User: The target is the copper homeostasis periplasmic binding protein CopC from Pseudomonas.

Target sequence: MKLSTALCFVFASTVSSLTWAHAHLQAPSPAEGSTVAAPAELRLTFTEGVEPAFSEVTLTDSTGNSTKAQVHRADNDTAVLVATPAAPLHAGSWTVHWKVVSVDTHRSEGQYTFNVK

Starting minibinder: SEEHEMKEVKKAEKAFLKLLKKLVKSGKTPSLEDLKAMLQALQAFGDALEKNPEADKEMFKARKKLDDDFMKLVKEWEKAQ

Computed backbone of the complex, before any changes:
Amino acid sequence: MKLSTALCFVFASTVSSLTWAHAHLQAPSPAEGSTVAAPAELRLTFTEGVEPAFSEVTLTDSTGNSTKAQVHRADNDTAVLVATPAAPLHAGSWTVHWKVVSVDTHRSEGQYTFNVK
Amino acid sequence: SEEHEMKEVKKAEKAFLKLLKKLVKSGKTPSLEDLKAMLQALQAFGDALEKNPEADKEMFKARKKLDDDFMKLVKEWEKAQ
Repeated sequence: MKLSTALCFVFASTVSSLTWAHAHLQAPSPAEGSTVAAPAELRLTFTEGVEPAFSEVTLTDSTGNSTKAQVHRADNDTAVLVATPAAPLHAGSWTVHWKVVSVDTHRSEGQYTFNVK
Repeated sequence: SEEHEMKEVKKAEKAFLKLLKKLVKSGKTPSLEDLKAMLQALQAFGDALEKNPEADKEMFKARKKLDDDFMKLVKEWEKAQ
């Protein structure tokens, strides 16, 4: 019987899920550090579900000008926040600032950068 | 400090329950403003639990129950939109 394999999985799960689980950005689209044509929307995948009504995504260009994006959750996936820029993104470097509230009501924030060609 | 941290836990829990009771008595669908106030109280409760070295499983269970109640209100609000 391979009890040690099952125990390792459970232990790893419990260690990864410290006392409180906060939503962390798992994968952005466009990817961090990528260079892409101006996207019509950004998709931010989190480690757990997020609540758009209490969450924000702000886009800052290379000159420091910031604008809020409109946010909603993706169809059938509460962990994906869809952010629509208020205006088409001009060429250059963009910093994405995210502040989210998870479905367990904890707040978290972070940022990443991508480039528009 | 541990006594102060526990008082903060109780204070935050009480603030949330007060808002919940008021809303339930009104019979009204929660407003976004109501939800934001309740969320703030709930987050204060969570912050107090994280700071309290004596926080136990029963306190975290209580916090989770309030999360579930809050999320029901959020769903009611979403339906009214």

Reply: Every structure and binding outcome here comes from computational prediction rather than measurement.

User: Do the binder substitutions p.Glu50Val and p.Glu78Met hurt binding?

Reply: Yes, predicted binding suffers badly, and no reliable pose emerges. Glu50, in helix 2, only grazes the target's Trp20, His22 and His106. Glu78, in helix 3, forms a salt bridge with target Arg73, though it also lies near the like-charged target Glu51. Methionine cannot keep that bridge, which may matter, but either substitution could be responsible.

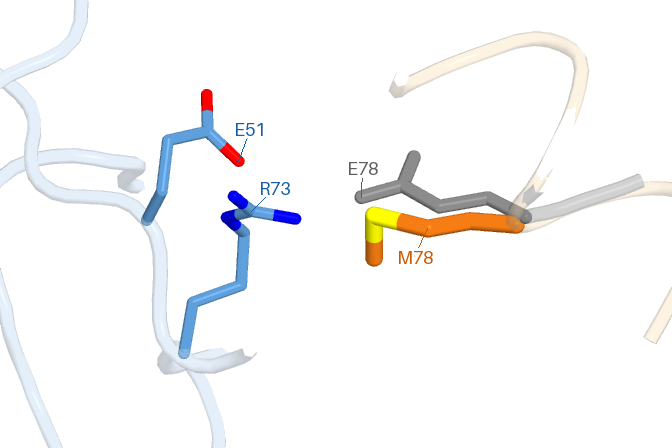
p.Glu78Met laid onto the parent's pose near target Glu51 and Arg73, with the old side chain gray, the new one orange and target residues blue. These views use one predicted model apiece and draw its polar contacts as dashes; some don't hold up in repeat predictions, and the text doesn't count them.

User: Would p.Ala37Pro with p.Asp67Asn bind better or worse than the parent?

Reply: Far better, by prediction, so this candidate becomes the parent. Position 37, in helix 2, makes no stable target contact as either residue. In helix 3, Asp67 lies against the target's Asp104 and Thr105 and hydrogen-bonds to Thr105. Asn67 keeps that bond and the Asp104 contact, and adds a hydrogen bond to the backbone of target Val103. A neutral amide plausibly suits this loop because it can donate hydrogen bonds and avoids repelling Asp104, although the proline's share cannot be separated.

Elsewhere, binder Leu32 now meets target Phe54, binder Met71 meets target Val103, and binder Arg63 gives up contact with target Trp20 while bonding to the Asp104 backbone.

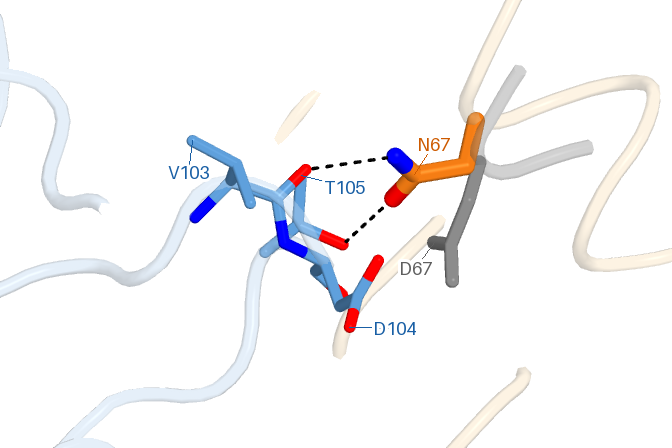
p.Asp67Asn beside target Val103, Asp104 and Thr105.

User: Does p.Leu42Lys with p.Glu78Asp show enhanced affinity over the new parent?

Reply: No, predicted affinity is sharply diminished, with no dependable pose. Leu42, in helix 2, rests against target Thr105, where lysine could bury an unpaired charge. Aspartate keeps Glu78's charge but may be too short to reach target Arg73. Either could explain the loss.

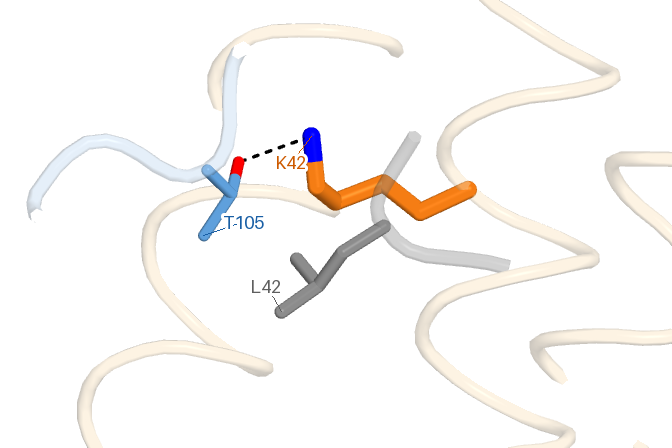
p.Leu42Lys beside target Thr105.

User: Before I order p.Asn67Tyr, does it hurt binding?

Reply: Yes, modelled binding suffers severely, and the complex has no convincing arrangement. This lone substitution shows that position 67 matters. A bulky ring probably cannot fit where the small amide bonds to the target's Val103 backbone and Thr105.

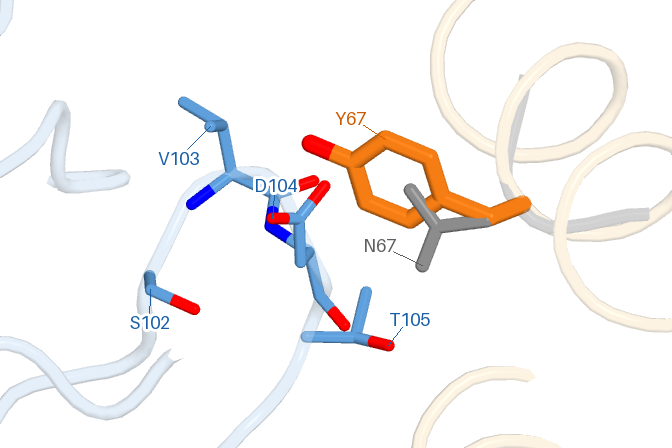
p.Asn67Tyr laid onto the parent's pose near target Ser102, Val103, Asp104 and Thr105.

User: Is p.Glu50Met with p.Arg63Thr better or worse than the parent?

Reply: Much worse in the prediction, with no trustworthy pose. Glu50 has no lasting target contact in this parent, whereas Arg63, in helix 3, hydrogen-bonds to the target's Thr105 and Asp104 backbone. Threonine probably lacks the reach, though its effect is not isolated.

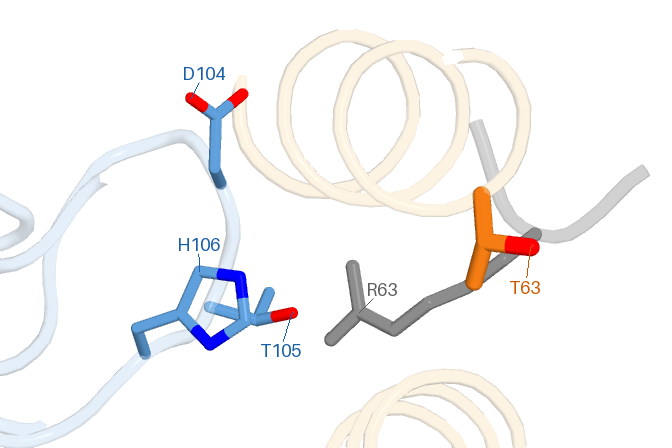
p.Arg63Thr laid onto the parent's pose near target Asp104, Thr105 and His106.

User: Does combining p.Arg63Ala and p.Glu78Val enhance affinity?

Reply: No, expected affinity falls steeply, and the binder finds no clear placement. Alanine cannot make Arg63's hydrogen bonds, and valine cannot make Glu78's salt bridge to target Arg73. Both remove a long, charged side chain, so the blame cannot be divided.

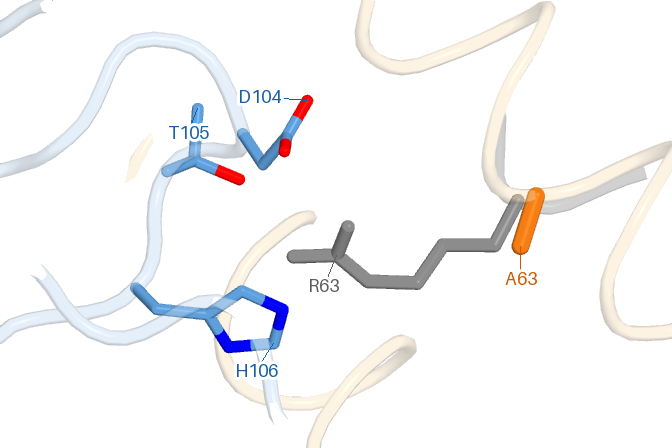
p.Arg63Ala laid onto the parent's pose near target Asp104, Thr105 and His106.

User: Would binding suffer with p.Glu50Val and p.Phe70Val?

Reply: Yes, it is predicted to suffer greatly, leaving no credible pose. Phe70, in helix 3, lies against both Phe54 and Thr105 of the target, and the smaller valine could leave a gap between them. Glu50 has no firm contact to lose, but valine is a poor helix former and may contribute there too.

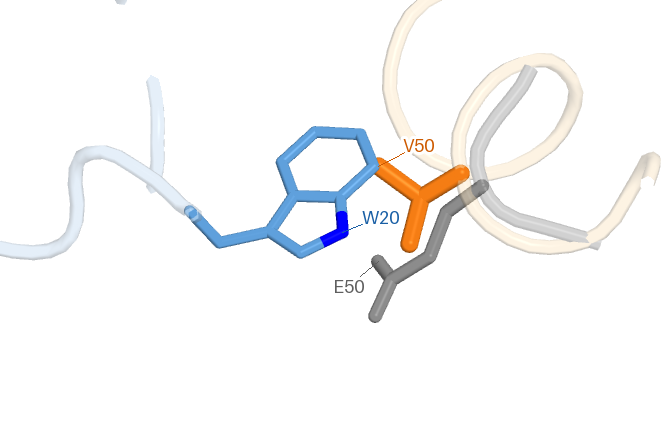
p.Glu50Val laid onto the parent's pose near target Trp20.

User: How does p.Leu35Phe with p.Gln43Lys compare with the parent?

Reply: It is computed to bind far worse, and no reliable pose appears. Both sites are in helix 2, where Leu35 touches target Phe54 and Gln43 hydrogen-bonds to the backbone of target Thr105. Phenylalanine might crowd the first contact, while lysine would bring positive charge near target Arg107. Neither effect is isolated.

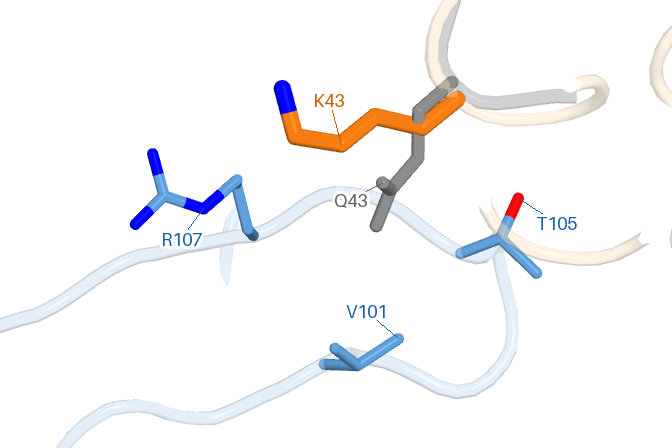
p.Gln43Lys laid onto the parent's pose near target Val101, Thr105 and Arg107.

User: Is affinity enhanced by p.Leu42Asn with p.Glu78Asp?

Reply: No, modelled affinity is greatly diminished, without a settled pose. Asparagine replaces Leu42's nonpolar surface against target Thr105 with a polar one. However, this candidate and the Lys42 one both shorten Glu78, so a weakened bridge to target Arg73 could account for both.

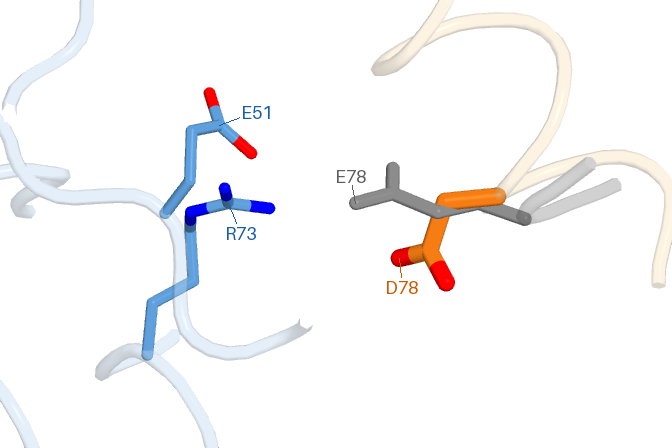
p.Glu78Asp laid onto the parent's pose near target Glu51 and Arg73.

User: Do p.Leu35Lys and p.Glu50Asn together harm binding?

Reply: Yes, heavily, according to the prediction, which yields no dependable complex. Lysine puts a charge where Leu35 makes a hydrophobic contact with target Phe54, a likely mismatch. Position 50 has no persistent contact in the parent, yet every candidate changing it has fared badly, so it cannot be assumed harmless.

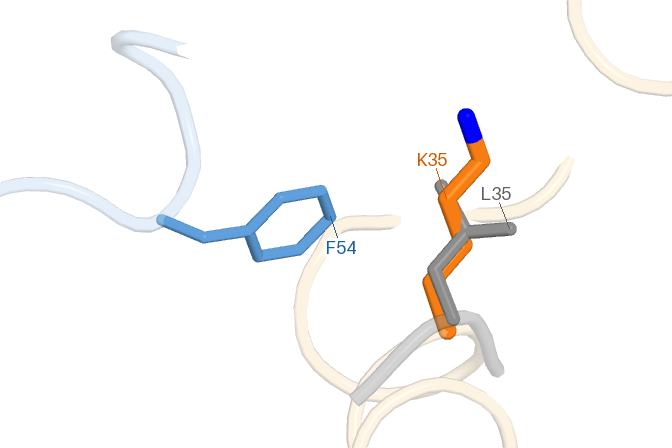
p.Leu35Lys laid onto the parent's pose near target Phe54.

User: Would p.Glu33Lys bind better or worse than the parent?

Reply: Neither; predicted binding is about the same, and the parent stays. This helix 2 position makes no regular target contact with either side chain, which probably explains why reversing its charge is tolerated.

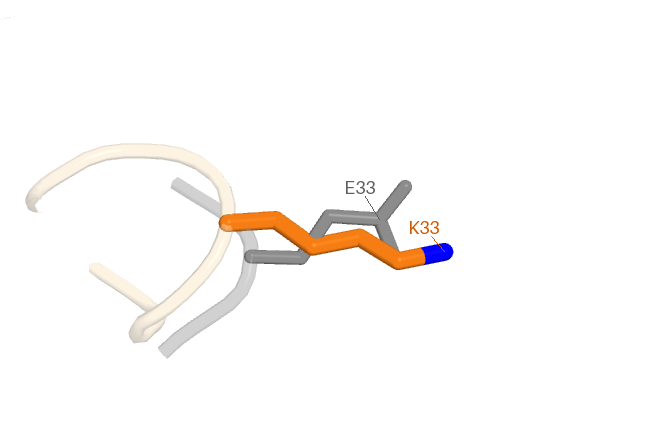
p.Glu33Lys, with no target residue close enough to draw.

User: Does p.Asn52Asp show enhanced affinity?

Reply: No, computed affinity is comparable, so it is not kept. Neither residue at this binder loop position engages the target consistently, so the added charge presumably has little to attract or repel across the interface.

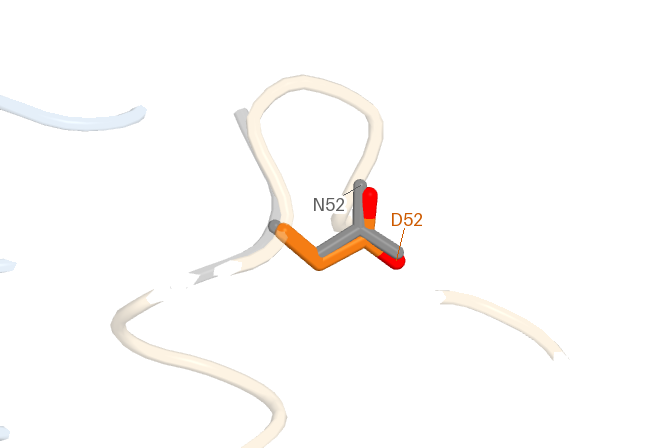
p.Asn52Asp, with the old binder laid onto the new pose and no target residue close enough to draw.

User: If I order p.Leu42Phe with p.Asp68Lys, does binding suffer?

Reply: Yes, the predicted loss is large. Phe42 still touches target Thr105, and position 68, in helix 3, has no stable contact before or after. But the pose shifts: binder Leu32 leaves target Phe54, and binder Arg63 loses its bond to the target's Asp104 backbone. Binder Gln43 gains packing on target Thr105 and a hydrogen bond to target Arg107, apparently without compensating. The larger ring may displace the binder, though the charge reversal could also contribute.

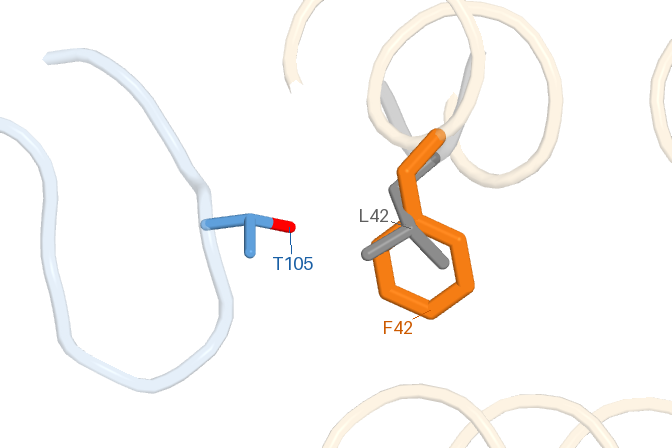
p.Leu42Phe beside target Thr105, with the old binder laid onto the new pose.

User: Is p.Leu32Ile with p.Leu35Ile better or worse than the parent?

Reply: Far worse, as modelled. Both helix 2 leucines lie against target Phe54; afterwards the pose moves, and Ile35 keeps that contact while Ile32 loses it. Isoleucine is similarly hydrophobic but branches nearer the backbone, suggesting that shape matters at one or both sites.

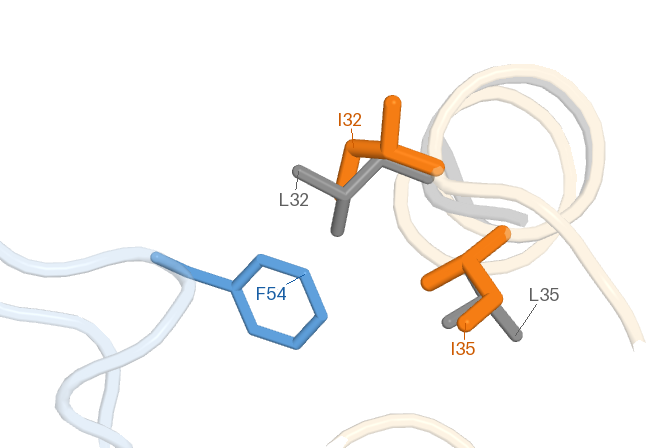
p.Leu32Ile and p.Leu35Ile beside target Phe54, with the old binder laid onto the new pose.

User: Do p.Phe60Leu and p.Asn67Leu enhance affinity?

Reply: No, predicted affinity drops sharply. Position 60, in helix 3, has no steady contact in either this candidate or the parent. Leu67 cannot make asparagine's side-chain hydrogen bonds and only brushes the target's Val103, Asp104 and Thr105, while binder Phe70 loses Thr105. Binder Gln43 gains contacts with target Thr105 and Arg107, and binder Glu50 bonds to target His106, seemingly to little benefit. Taken with the tyrosine result, this points to the amide at 67, although Leu60 may contribute.

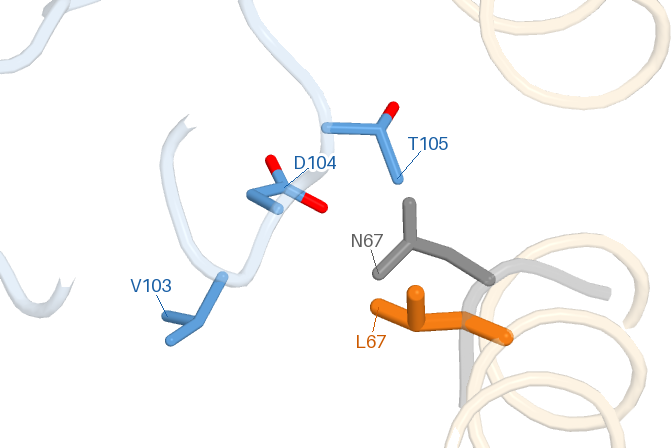
p.Asn67Leu beside target Val103, Asp104 and Thr105.

User: Does p.Thr29Val hurt binding?

Reply: No, it is predicted to be essentially neutral, and the parent is unchanged. The pose shifts, but neither residue at this binder loop position holds a target contact, so the hydroxyl appears dispensable.

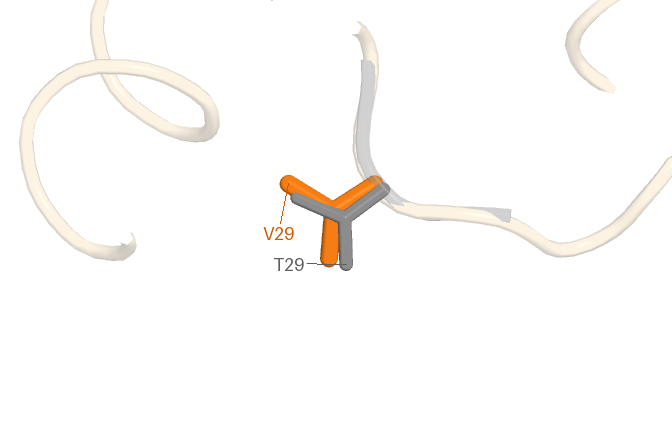
p.Thr29Val, with the old binder laid onto the new pose and no target residue close enough to draw.

User: Would p.Glu2Pro bind better or worse than the parent?

Reply: Better, by prediction, and it is carried forward. Position 2, at the start of helix 1, has no sustained target contact as either residue. Proline is often comfortable at the beginning of a helix, but the contacts do not explain this gain.

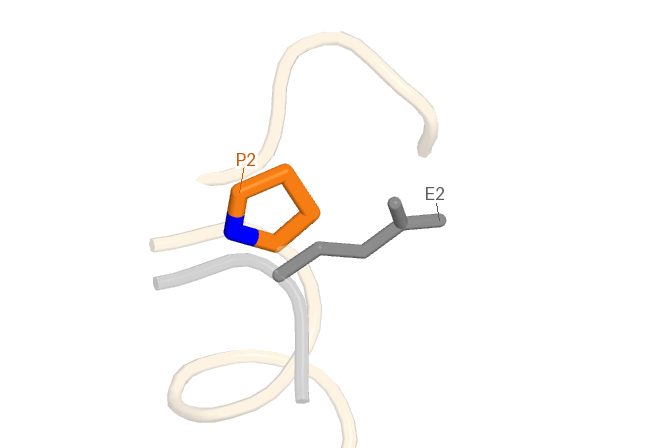
p.Glu2Pro, with the old binder laid onto the new pose and no target residue close enough to draw.

User: Which design is best overall?

Reply: The one carrying p.Glu2Pro, p.Ala37Pro and p.Asp67Asn. It has a confidently modelled interface and is predicted to bind far better than the starting design.

Final sequence: SPEHEMKEVKKAEKAFLKLLKKLVKSGKTPSLEDLKPMLQALQAFGDALEKNPEADKEMFKARKKLNDDFMKLVKEWEKAQ

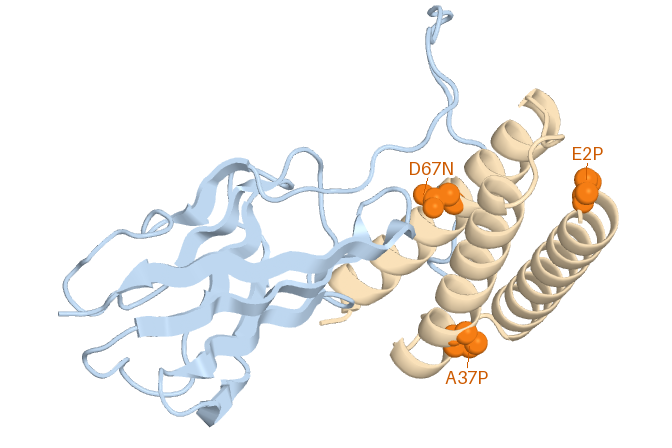
The whole final complex, with the target pale blue, the binder pale orange and side chains that differ from the start as orange spheres.

User: What does this target want from a binder?

Reply: The predictions favor hydrophobic cover over the target's Phe54 and Thr105. Binder Leu32, Leu35 and Val74 meet Phe54, Leu42 meets Thr105, and Leu39 and Phe70 touch both. Alongside, they favor hydrogen bonding to the target's Val103 to Thr105 stretch, from a small neutral amide at binder position 67, a long arginine at 63 and glutamine at 43.

Binder Asp47 and Glu78 supply acidic partners for target Arg107 and Arg73, respectively. In the final model, binder Leu49, Glu50, Phe60 and Arg63 also surround target Trp20, with Glu50 bonding to target His22.

The predictions disfavor tyrosine and probably leucine at binder position 67, polar or reshaped replacements for the interface leucines, lysine at 43, and shorter side chains at 63, 70 or 78. Most of these warnings come from paired substitutions, so they remain inferences about individual sites. The neutral substitutions all fall at binder positions without stable target contacts: 29, 33 and 52.